# Nanobody design review: mouse Ttpal

The target was mouse alpha-tocopherol transfer protein-like (Ttpal).

Target sequence: MSEESDSLRTSPSVASLSENELPLPPPDPPGYVCSLTEDLVTKAREELQEKPEWRLRDVQALRDMVRKEYPYLSTSLDDAFLLRFLRARKFDYDRALQLLVNYHGCRRSWPEVFSNLRPSALKDVLNSGFLTVLPHTDPRGCHVLCIRPDRWIPSNYPITENIRAVYLTLEKLIQSEETQVNGIVILADYKGVSLSKASHFGPFIAKKVIGILQDGFPIRIKAVHIVNEPRIFKGIFAIIKPFLKEKIANRFFLHGSDLNSLHTNLPRNILPKEYGGTAGELDTASWNAVLLASEEDFVKEFCQPMPACDNLLGQPLLPEGLISDAQCDDSMRAMKSQLYSCY

Starting nanobody, numbered sequentially along the chain: QVQLQESGGGLVQPGGSLRLSCAASGFTFSSYEMSWVRQAPGEGREWVSSISSSGSTIYYADSVKGRFTIARDNVKNTLYLLMDSLKSDDTAVYYCARGYDSEGYYGMDVWGQGTQVTVSS

A model of the two together, with the target as the first chain:
């Protein structure tokens, strides 16, 4: 009898359920309670096709699809968790399901980035000031993720630690329903970045990171603002541009040293002095404190051993490289077949 | 041919009001977020206000909140800025700008020629 030795199934035995003498299971956690303001509900309806009267029905539809098409995928089925994927794909069920599967597949296939992903494991990156989140949102309510590659010294820690810090930050940000609806903005300061340092972010790593952000993570990136880029940056951008979807590529804005160009998109009152703003000096300590205060939540959710079921075939859940939306129809069918064959 | 034409600028005393218009042509106006951006003499461009393609979501810079009202008429393909309680600091050339898409404060790809607003006693 080989089926009971497969501990990848976490469901109680049928015998346990049928006895009726067992203690009642703990009650389900409270159902989803929407925290969006009325203005954000309107924005979600118009931008994301989120209809409050149908929201929980849409979440149930996604849950049913996961249970039917990926019954052995280890994933949360909580309303709030699934809702992130619906919002990121404008309530297109098939694309939301694909995103959910890719989200887990990316984490399983890249342990150098996603293993032991918690704030205390990343103190070198956090203390370097490589990234932060600005204390003020932009006028559309987007958090501004500030990235400063000049703060990274390659001999101190490998580039994968920077990538880990980005995804740690994104996991924290996406817990906010406001962020799920509004999205985020990235401000990347390329001051002092040489071709030598940029070469650590080569085409292989760039393809993985960009692919995960586009097709494996439930976040909406509204814009990427590049400032202080060196003359070689246009060459660097040309290397990464083939991995970008057209819509996302059109959201890259290269400002050079012209901070007036930046300010038409990010007002000075939310920017620190370093970028011509009036919001005081750049503060990296406050965001670091937010992340570190969440240490236990990260350990609970992301630092547990991966279920053995996900590795029964000895293959990642996704093929080498991430599948873009443009490749979805054929590649998703092949991936679904691989997941079912885990049985 | 994609085109934006501003009008309605002029000289006004402090505390006064103006209504700016921007006529759009050559594209599906109702598919785009629209913005007002201003440039004071010797200064960089400053974002003023944006309105979503449907008109249901509106954003203002803190410097104009409560004094300016953005509106759009998707039947007439026209963007408006109603400016009340004008201050000398509002003196600028005001530009109408089209966003890249319907959802976003992502930069502007089409600009009008601008209309001058001067607030002076």
């Amino acid at each position: 009898m080989s089926e009971e030795s497969d501990s990848l199934r976490t469901s109680p035995s049928v015998a346990s359920l049928s006895e009726n003498e067992l203690p009642l299971p703990p009650p389900d956690p409270p159902g989803y309670v929407c925290s969006l303001t009325e203005d954000l509900v309107t924005k979600a309806r118009e931008e994301l096709q989120e209809k409050p009267e149908w929201r929980l029905r849409d979440v149930q539809a996604l849950r049913d699809m996961v249970r039917k098409e990926y019954p052995y995928l280890s994933t949360s089925l909580d309303d709030a968790f699934l809702l992130r994927f619906l919002r990121a794909r404008k309530f297109d069920y098939d694309r939301a399901l694909q995103l959910l599967v890719n989200y887990h597949g990316c984490r399983r296939s890249w342990p150098e980035v996603f293993s032991n992903l918690r704030p205390s494991a990343l103190k070198d990156v956090l203390n370097s000031g490589f990234l932060t989140v600005l204390p003020h949102t932009d006028p559309r309510g987007c958090h501004v993720l500030c990235i400063r590659p000049d703060r990274w010294i390659p001999s101190n820690y490998p580039i994968t630690e920077n990538i880990r810090a980005v995804y740690l930050t994104l996991e924290k940000l996406i817990q906010s329903e406001e962020t799920q609806v509004n999205g985020i903005v990235i401000l990347a300061d390329y001051k002092g970045v040489s071709l030598s340092k940029a070469s650590h972010f080569g085409p292989f790593i760039a393809k993985k990171v960009i692919g995960i952000l586009q097709d494996g993570f439930p976040i909406r990136i509204k814009a990427v603002h590049i400032v202080n880029e060196p003359r070689i940056f246009k060459g660097i951008f040309a290397i990464i541009k083939p991995f970008l979807k057209e819509k996302i590529a059109n959201r890259f804005f290269l400002h050079g040293s012209d901070l007036n160009s930046l300010h038409t998109n990010l007002p000075r009152n939310i920017l620190p002095k370093e970028y011509g703003g009036t919001a005081g000096e750049l503060d990296t300590a406050s965001w670091n404190a937010v992340l570190l205060a969440s240490e236990e939540d990260f350990v609970k959710e992301f630092c547990q051993p991966m279920p053995a079921c996900d590795n029964l075939l000895g293959q990642p859940l996704l093929p080498e490289g991430l599948i873009s939306d443009a490749q979805c129809d054929d590649s998703m069918r092949a991936m679904k077949s691989q997941l079912y064959s885990c049985y | 041919q994609v085109q934006l034409q501003e009008s309605g600028g002029g000289l006004v005393q402090p505390g006064g009001s103006l209504r700016l218009s921007c006529a759009a042509s050559g594209f599906t106006f109702s598919s785009y977020e629209m913005s007002w951006v201003r440039q004071a003499p010797g200064e960089g461009r400053e974002w003023v206000s944006s309105i979503s393609s449907s008109g249901s979501t509106i954003y203002y810079a803190d410097s104009v909140k409560g004094r300016f009202t953005i509106a759009r008429d998707n039947v007439k393909n026209t963007l408006y800025l109603l400016m009340d309680s004008l201050k000398s600091d509002d003196t600028a050339v005001y530009y109408c700008a089209r966003g890249y898409d319907s959802e976003g404060y992502y930069g502007m790809d089409v600009w009008g020629q601008g209309t001058q607003v001067t607030v002076s006693s």

All structures were modelled rather than measured, so every effect on binding is a prediction.

## Round 1: S102E

The first swap put glutamate at the binder's S102, a CDR3 residue with no steady target contact. Computed binding went down sharply, and the starting design remained the parent. The variant had no reliable pose, so contacts could not explain the loss.

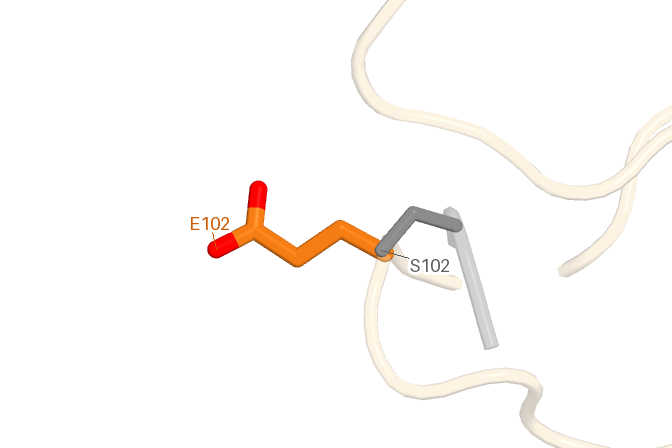
S102E, with the old side chain gray and the new one orange; target residues, blue in other close-ups, were too distant to draw. Each close-up shows one of several predicted models, with close polar atoms joined by dashes; the text counts only contacts that most of the models share.

## Round 2: S102E/E103Q/G104D

S102E returned with swaps at E103, which formed salt bridges with target K90, R220 and K222, and G104, which grazed target R140. This variant was far less likely to bind, by the model, and was dropped. It could not be placed confidently. Neutralizing E103 beside a basic cluster was a plausible cause, although S102E alone had done similar harm.

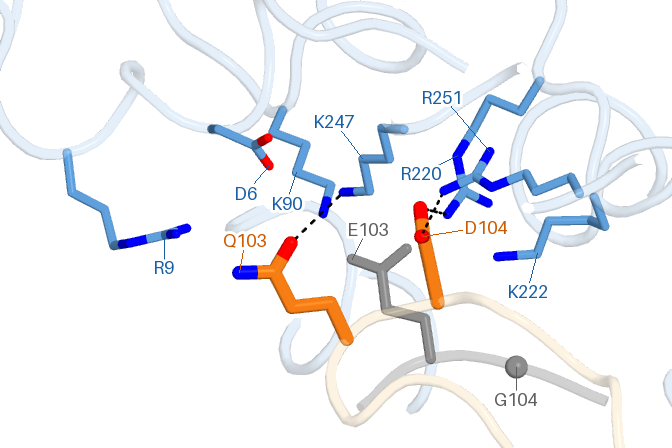
E103Q/G104D, with target residues including K90, R220, K222, K247 and R251.

## Round 3: S102T/G104T

Threonine replaced both the non-contacting S102 and G104, which lay at the edge of target R140. The pair was predicted to destabilize the complex severely, and the parent stood. No dependable pose emerged. Two β-branched residues may have restricted the loop's shape, but neither was tested alone.

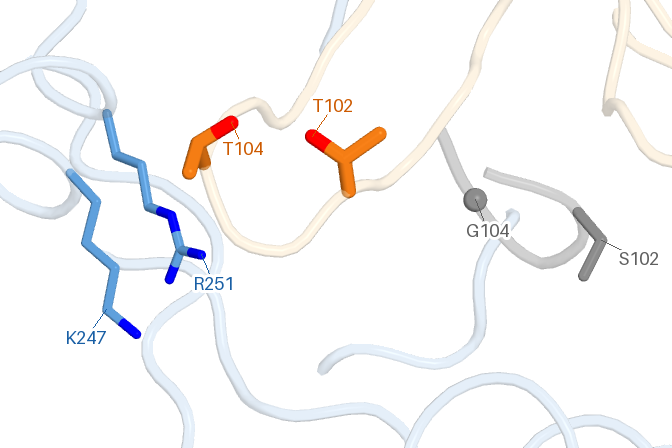
S102T/G104T near target K247 and R251, with the old binder laid onto the new pose.

## Round 4: G104S

Serine replaced G104, whose only contact was its brush with target R140. Computed binding went up, and this design became the parent. S104 hydrogen-bonded to the backbone of target K222, while binder E103 lost its salt bridge with target R220. A small hydroxyl side chain probably gave the loop an extra anchor without crowding it.

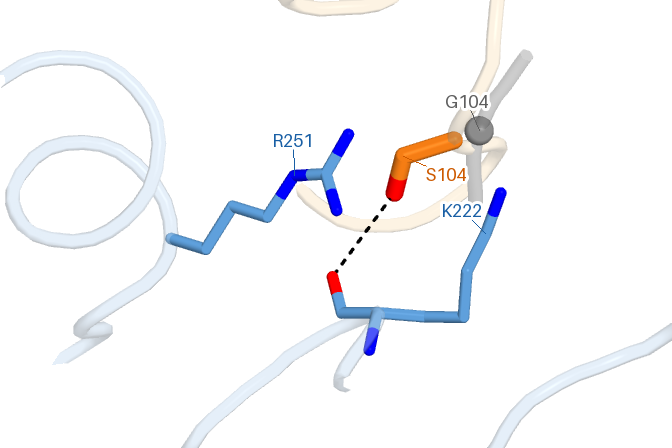
G104S beside target K222 and R251.

## Round 5: S102E/M108L

S102, still without a partner, became glutamate, and M108, which rested against target T264, became leucine. The swaps were expected to reduce affinity and were not kept.

E102 formed salt bridges with target R220 and K222 but sat near the acidic target E47, and binder D101 and E103 both lost their bridges to target R251. L108 only skimmed target T264 and N265. The new ion pairs apparently did not repay the lost ones and the looser packing.

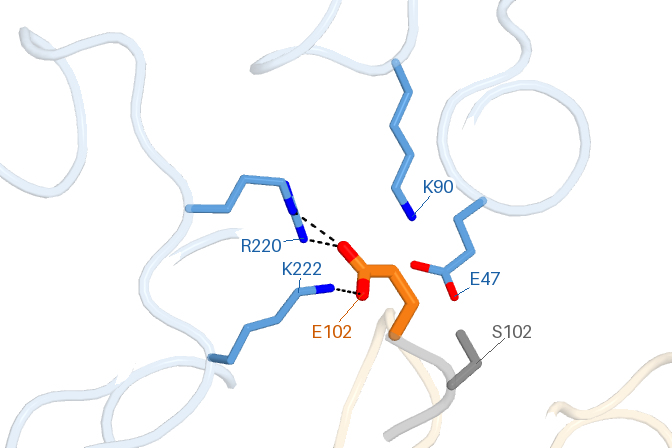
S102E among target E47, K90, R220 and K222, with the old binder laid onto the new pose.

## Round 6: E103I

Isoleucine replaced E103, which in this parent paired with target K90, K247 and R251 and hydrogen-bonded through its backbone to target K222. Computed binding fell steeply, and the parent was retained. The model found no convincing pose. This isolated swap suggested that the basic pocket needed a carboxylate, whose charge a branched hydrocarbon could not supply.

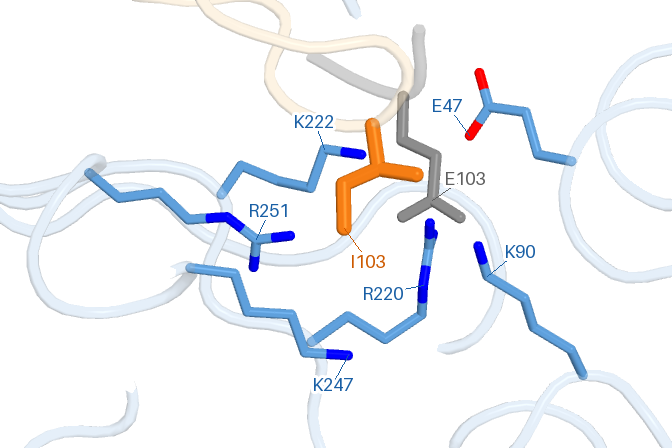
E103I with target E47, K90, R220, K222, K247 and R251.

## Round 7: R98K/S102E

Two CDR3 residues without steady target contacts, R98 and S102, became lysine and glutamate. By the model, the variant was slightly less likely to bind, and it was set aside. K98 stayed out of contact, E102 bridged to target K247, and binder Y106 gained packing against target L266. However, S104 lost its hydrogen bond to the target K222 backbone, which may have offset those gains.

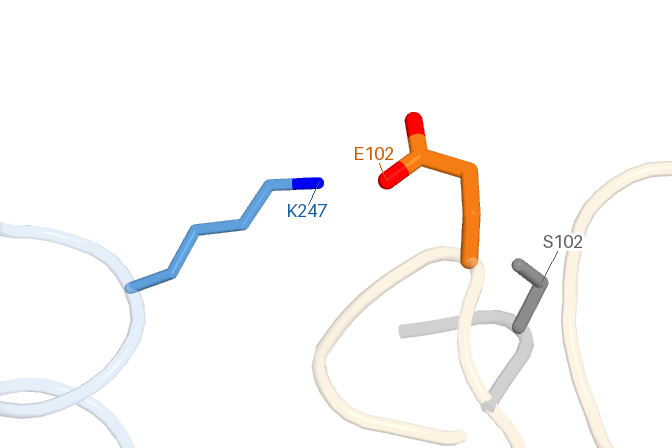
S102E beside target K247.

## Round 8: S102E/Y105W

Glutamate at the free S102 position was combined with tryptophan at Y105, which lay against target R140 and made a backbone hydrogen bond to it. The combination was predicted to destabilize the complex and was discarded.

W105 packed against target K222 instead, and E102 approached the like-charged target E47. Hydrogen bonds from binder S104 to target K222 and binder G107 to target N265 disappeared. Ring bulk, charge repulsion or both may have unsettled the loop.

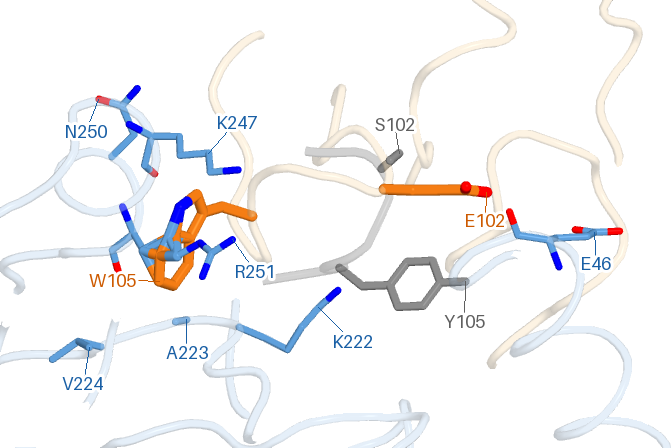
S102E/Y105W near target residues including E46, K222, K247 and R251, with the old binder laid onto the new pose.

## Round 9: S53W/A61V/M108Y

Three side chains grew: CDR2 S53, which grazed target E46; framework A61, which had no steady contact; and CDR3 M108, which leaned on target T264. Together the swaps were expected to enhance affinity, and all three entered the parent.

Y108 kept the T264 packing and added a hydrogen bond to target R140, V61 settled against target P267, and W53 still hardly reached E46. Binder R45 and Y100 gained hydrogen bonds to target T264 and N250, respectively, while S104 traded its bond to target K222 for packing. Fuller coverage around T264 and P267 probably helped, though no swap was isolated.

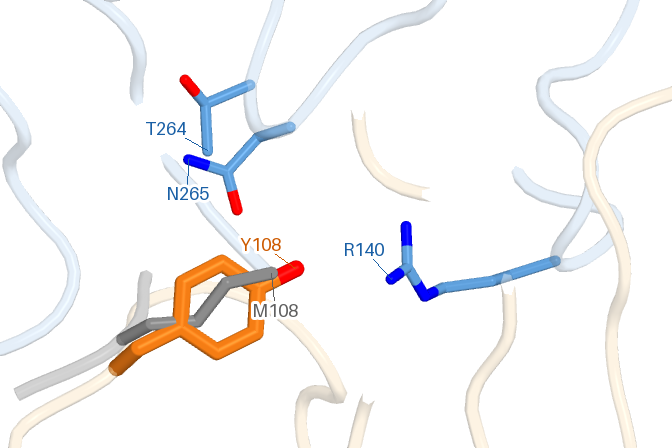
M108Y with target R140, T264 and N265.

## Round 10: S104T/Y108F

Threonine replaced S104, which lay against target K222 and R251, and phenylalanine replaced Y108, which contacted target R140 and T264. Computed binding was essentially unchanged, so the parent stayed.

F108 kept the T264 packing but lost the hydrogen bond to R140, and binder Y100 lost its bond to target N250. T104 gained one to the K222 backbone. The gains and losses may have cancelled, or these bonds may have mattered little.

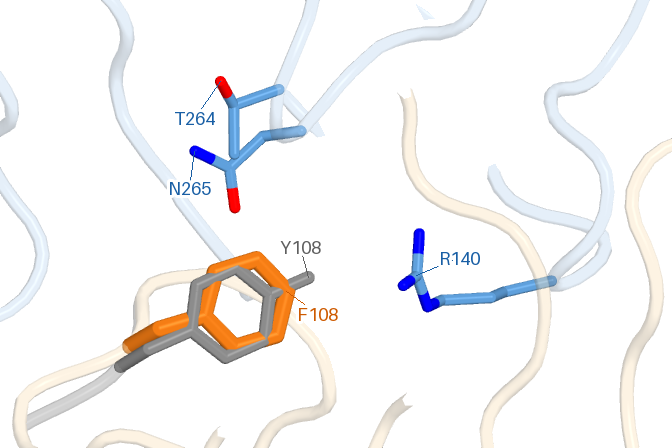
Y108F with target R140, T264 and N265.

## Round 11: E103R/S104W/G107Y

These swaps altered E103, the partner of target K90, K247 and R251; S104, packed against target K222 and R251; and G107, whose backbone bonded to target N265. They were predicted to destabilize the complex greatly, and none was kept. No trustworthy pose remained. A positive charge facing a basic pocket and two large rings at closely fitted positions were all plausible causes.

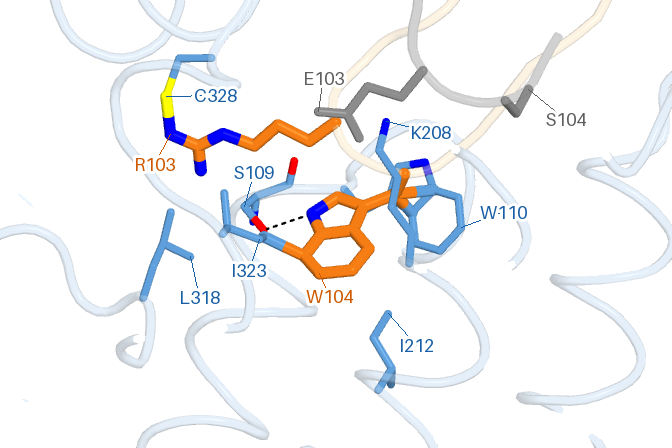
E103R/S104W with target residues including S109, W110, K208 and I212, the old binder laid onto the new pose.

## Round 12: T57S/S104T

CDR2 T57, in marginal contact with target K43, became serine, while S104, against target K222 and R251, again became threonine. Computed binding went down, leaving the parent in place.

S57 remained marginal, and T104 hydrogen-bonded to R251 and packed against it and target F253. Binder R45 lost its hold on target T264 and binder W47 left target R140, although binder E33 gained a salt bridge there. The lost framework contacts may have outweighed the gains, but neither swap could be blamed alone.

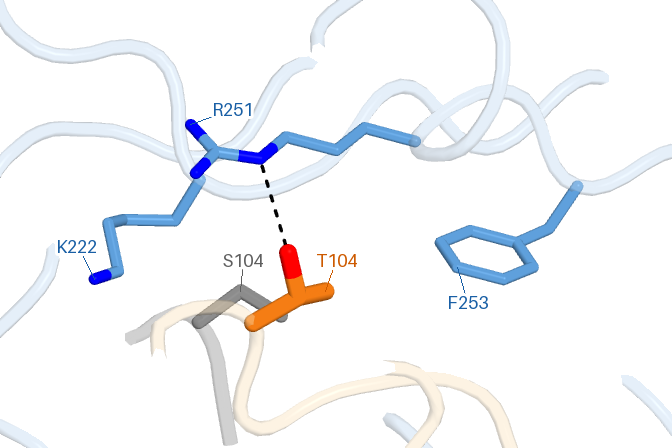
S104T with target K222, R251 and F253.

## Round 13: S56G/S102D/S104T

Glycine replaced S56, which hydrogen-bonded to target E46, aspartate replaced the unengaged S102, and threonine replaced S104 beside target K222 and R251. The variant was much less likely to bind, by the model, and was abandoned.

The pose shifted. T104 made a backbone hydrogen bond with target I221, G56 made one to E46, and D102 only brushed target K90, K247 and I248. Binder R45, W47 and V61 lost contacts with target T264, R140 and P267, respectively, suggesting that the framework had been pulled from its seat.

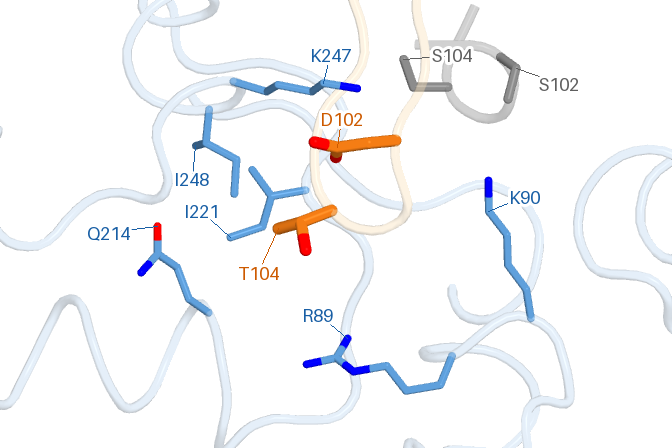
S102D/S104T near target residues including K90, I221, K247 and I248, with the old binder laid onto the new pose.

## Round 14: E33A/T57S/S102D

Neither CDR1 E33 nor CDR3 S102 held a steady contact in the parent, and T57 only grazed target K43. Swapping all three was predicted to stabilize the complex, and the result became the parent.

A33 and D102 had no steady partners, and S57 merely skirted target K43 and E46. Binder E103 gained a salt bridge with target K222, lost one with target R251 and neared target E47, while binder Y100 exchanged its bond to target N250 for packing against target F253. These mixed changes did not clearly explain the gain.

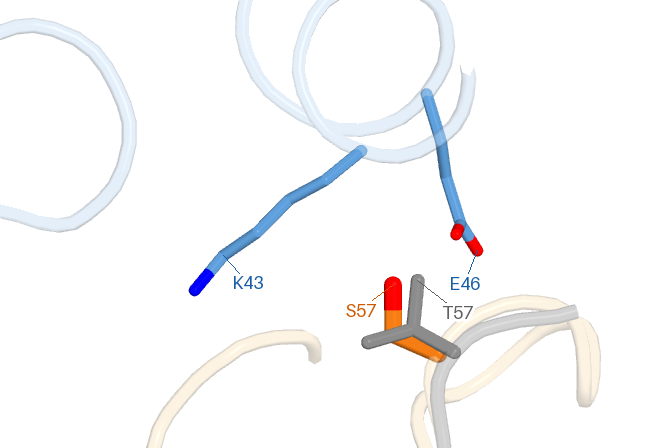
T57S beside target K43 and E46.

## Round 15: S50E/S52K/W53K/E103D

Charges were introduced at S50, which lightly touched target R140, and at S52 and W53, both hydrogen-bonded to target E46. E103, bridging target K90, R220, K222 and K247, was shortened to aspartate. The set was expected to reduce affinity greatly and was rejected.

E50 nevertheless paired with R140, K52 paired with target E47, and D103 kept its bridges and added target R251. Meanwhile, binder Y59 and Y106 lost hydrogen bonds to target K43 and D138, binder W47 left target P267, and binder D102 approached E46. Those changes, plus the cost of stripping water from new charges, may have outweighed the added salt bridges.

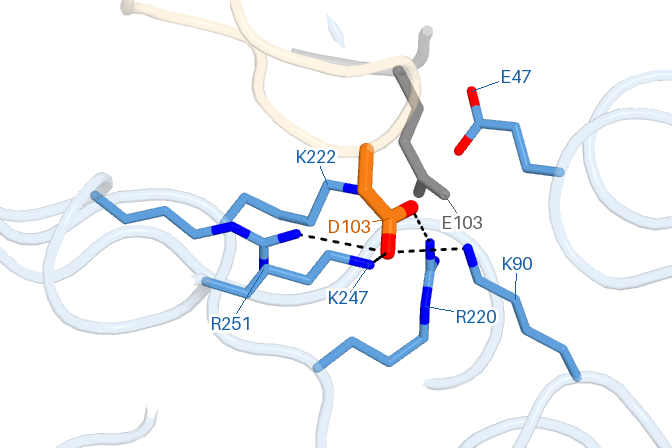
E103D among target E47, K90, R220, K222, K247 and R251.

## Round 16: S50V/S56G/I58T/R98K/V110Y

Of the five residues swapped, S50 grazed target R140, S56 hydrogen-bonded to target E46, and I58, R98 and V110 had no steady contacts. Computed binding went up, and all five swaps were carried forward.

V50 packed against R140, G56 only skimmed target T42 and E46, and T58, K98 and Y110 remained out of contact. Binder D102 gained a salt bridge with target K247, Y105 packing against target K43, and Y108 a hydrogen bond to the target T264 backbone. Valine may have suited the arginine's aliphatic stem, but indirect effects from the other swaps were also possible.

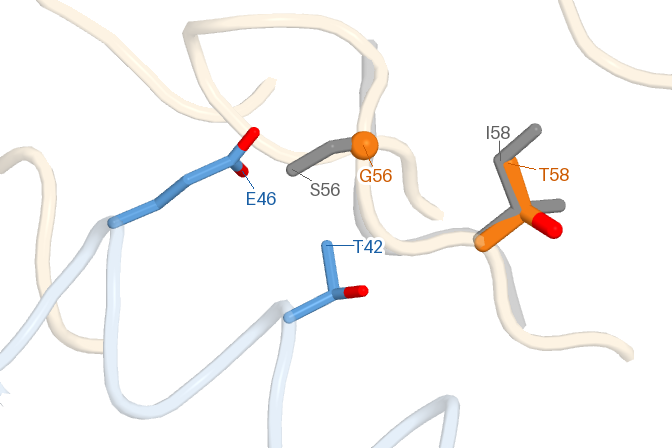
S56G/I58T near target T42 and E46.

## The final design and what the predictions favored

The best design came from round 16: QVQLQESGGGLVQPGGSLRLSCAASGFTFSSYAMSWVRQAPGEGREWVSVISWSGGSTYYVDSVKGRFTIARDNVKNTLYLLMDSLKSDDTAVYYCAKGYDDESYYGYDYWGQGTQVTVSS

It carried E33A/S50V/S53W/S56G/T57S/I58T/A61V/R98K/S102D/G104S/M108Y/V110Y. By the model, it was far more likely to bind than the starting nanobody, and its interface was predicted with confidence.

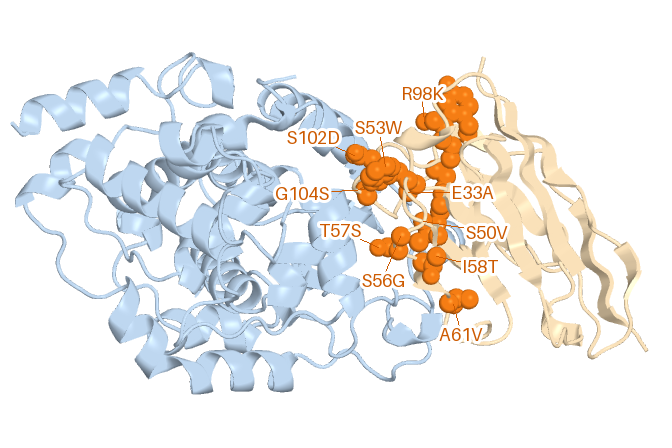
The final complex, with the target pale blue, the binder pale orange and side chains that differ from the start as orange spheres.

The predictions favored an acidic CDR3 against the target's basic pocket. Binder E103 paired with target K90, R220, K247 and R251, supported by binder D101 and D102. Beside it, a small serine at 104 bonded to the target K222 backbone and was the only swap to improve computed binding in isolation.

Aromatic side chains surrounded this center: binder Y100 on target F253, Y105 on target K43 and R140, and Y106 among target D138, C142, V185, A223 and L266. The target's T264–P267 stretch was covered by binder R45, W47, V61, Y108 and W111 and the G107 backbone. In CDR2, V50 and Y59 packed against target R140, while polar S54 and Y59 bonded to target E46 and K43.

The predictions disfavored removing the charge at binder position 103. They also disfavored every design with glutamate at 102, and combinations that put large rings at 104 and 107, tryptophan at 105 or several new charges in CDR2. Threonine at 104 never featured in a gain. Overall, they favored preserving the CDR3 anchor and framework packing over adding salt bridges at their expense.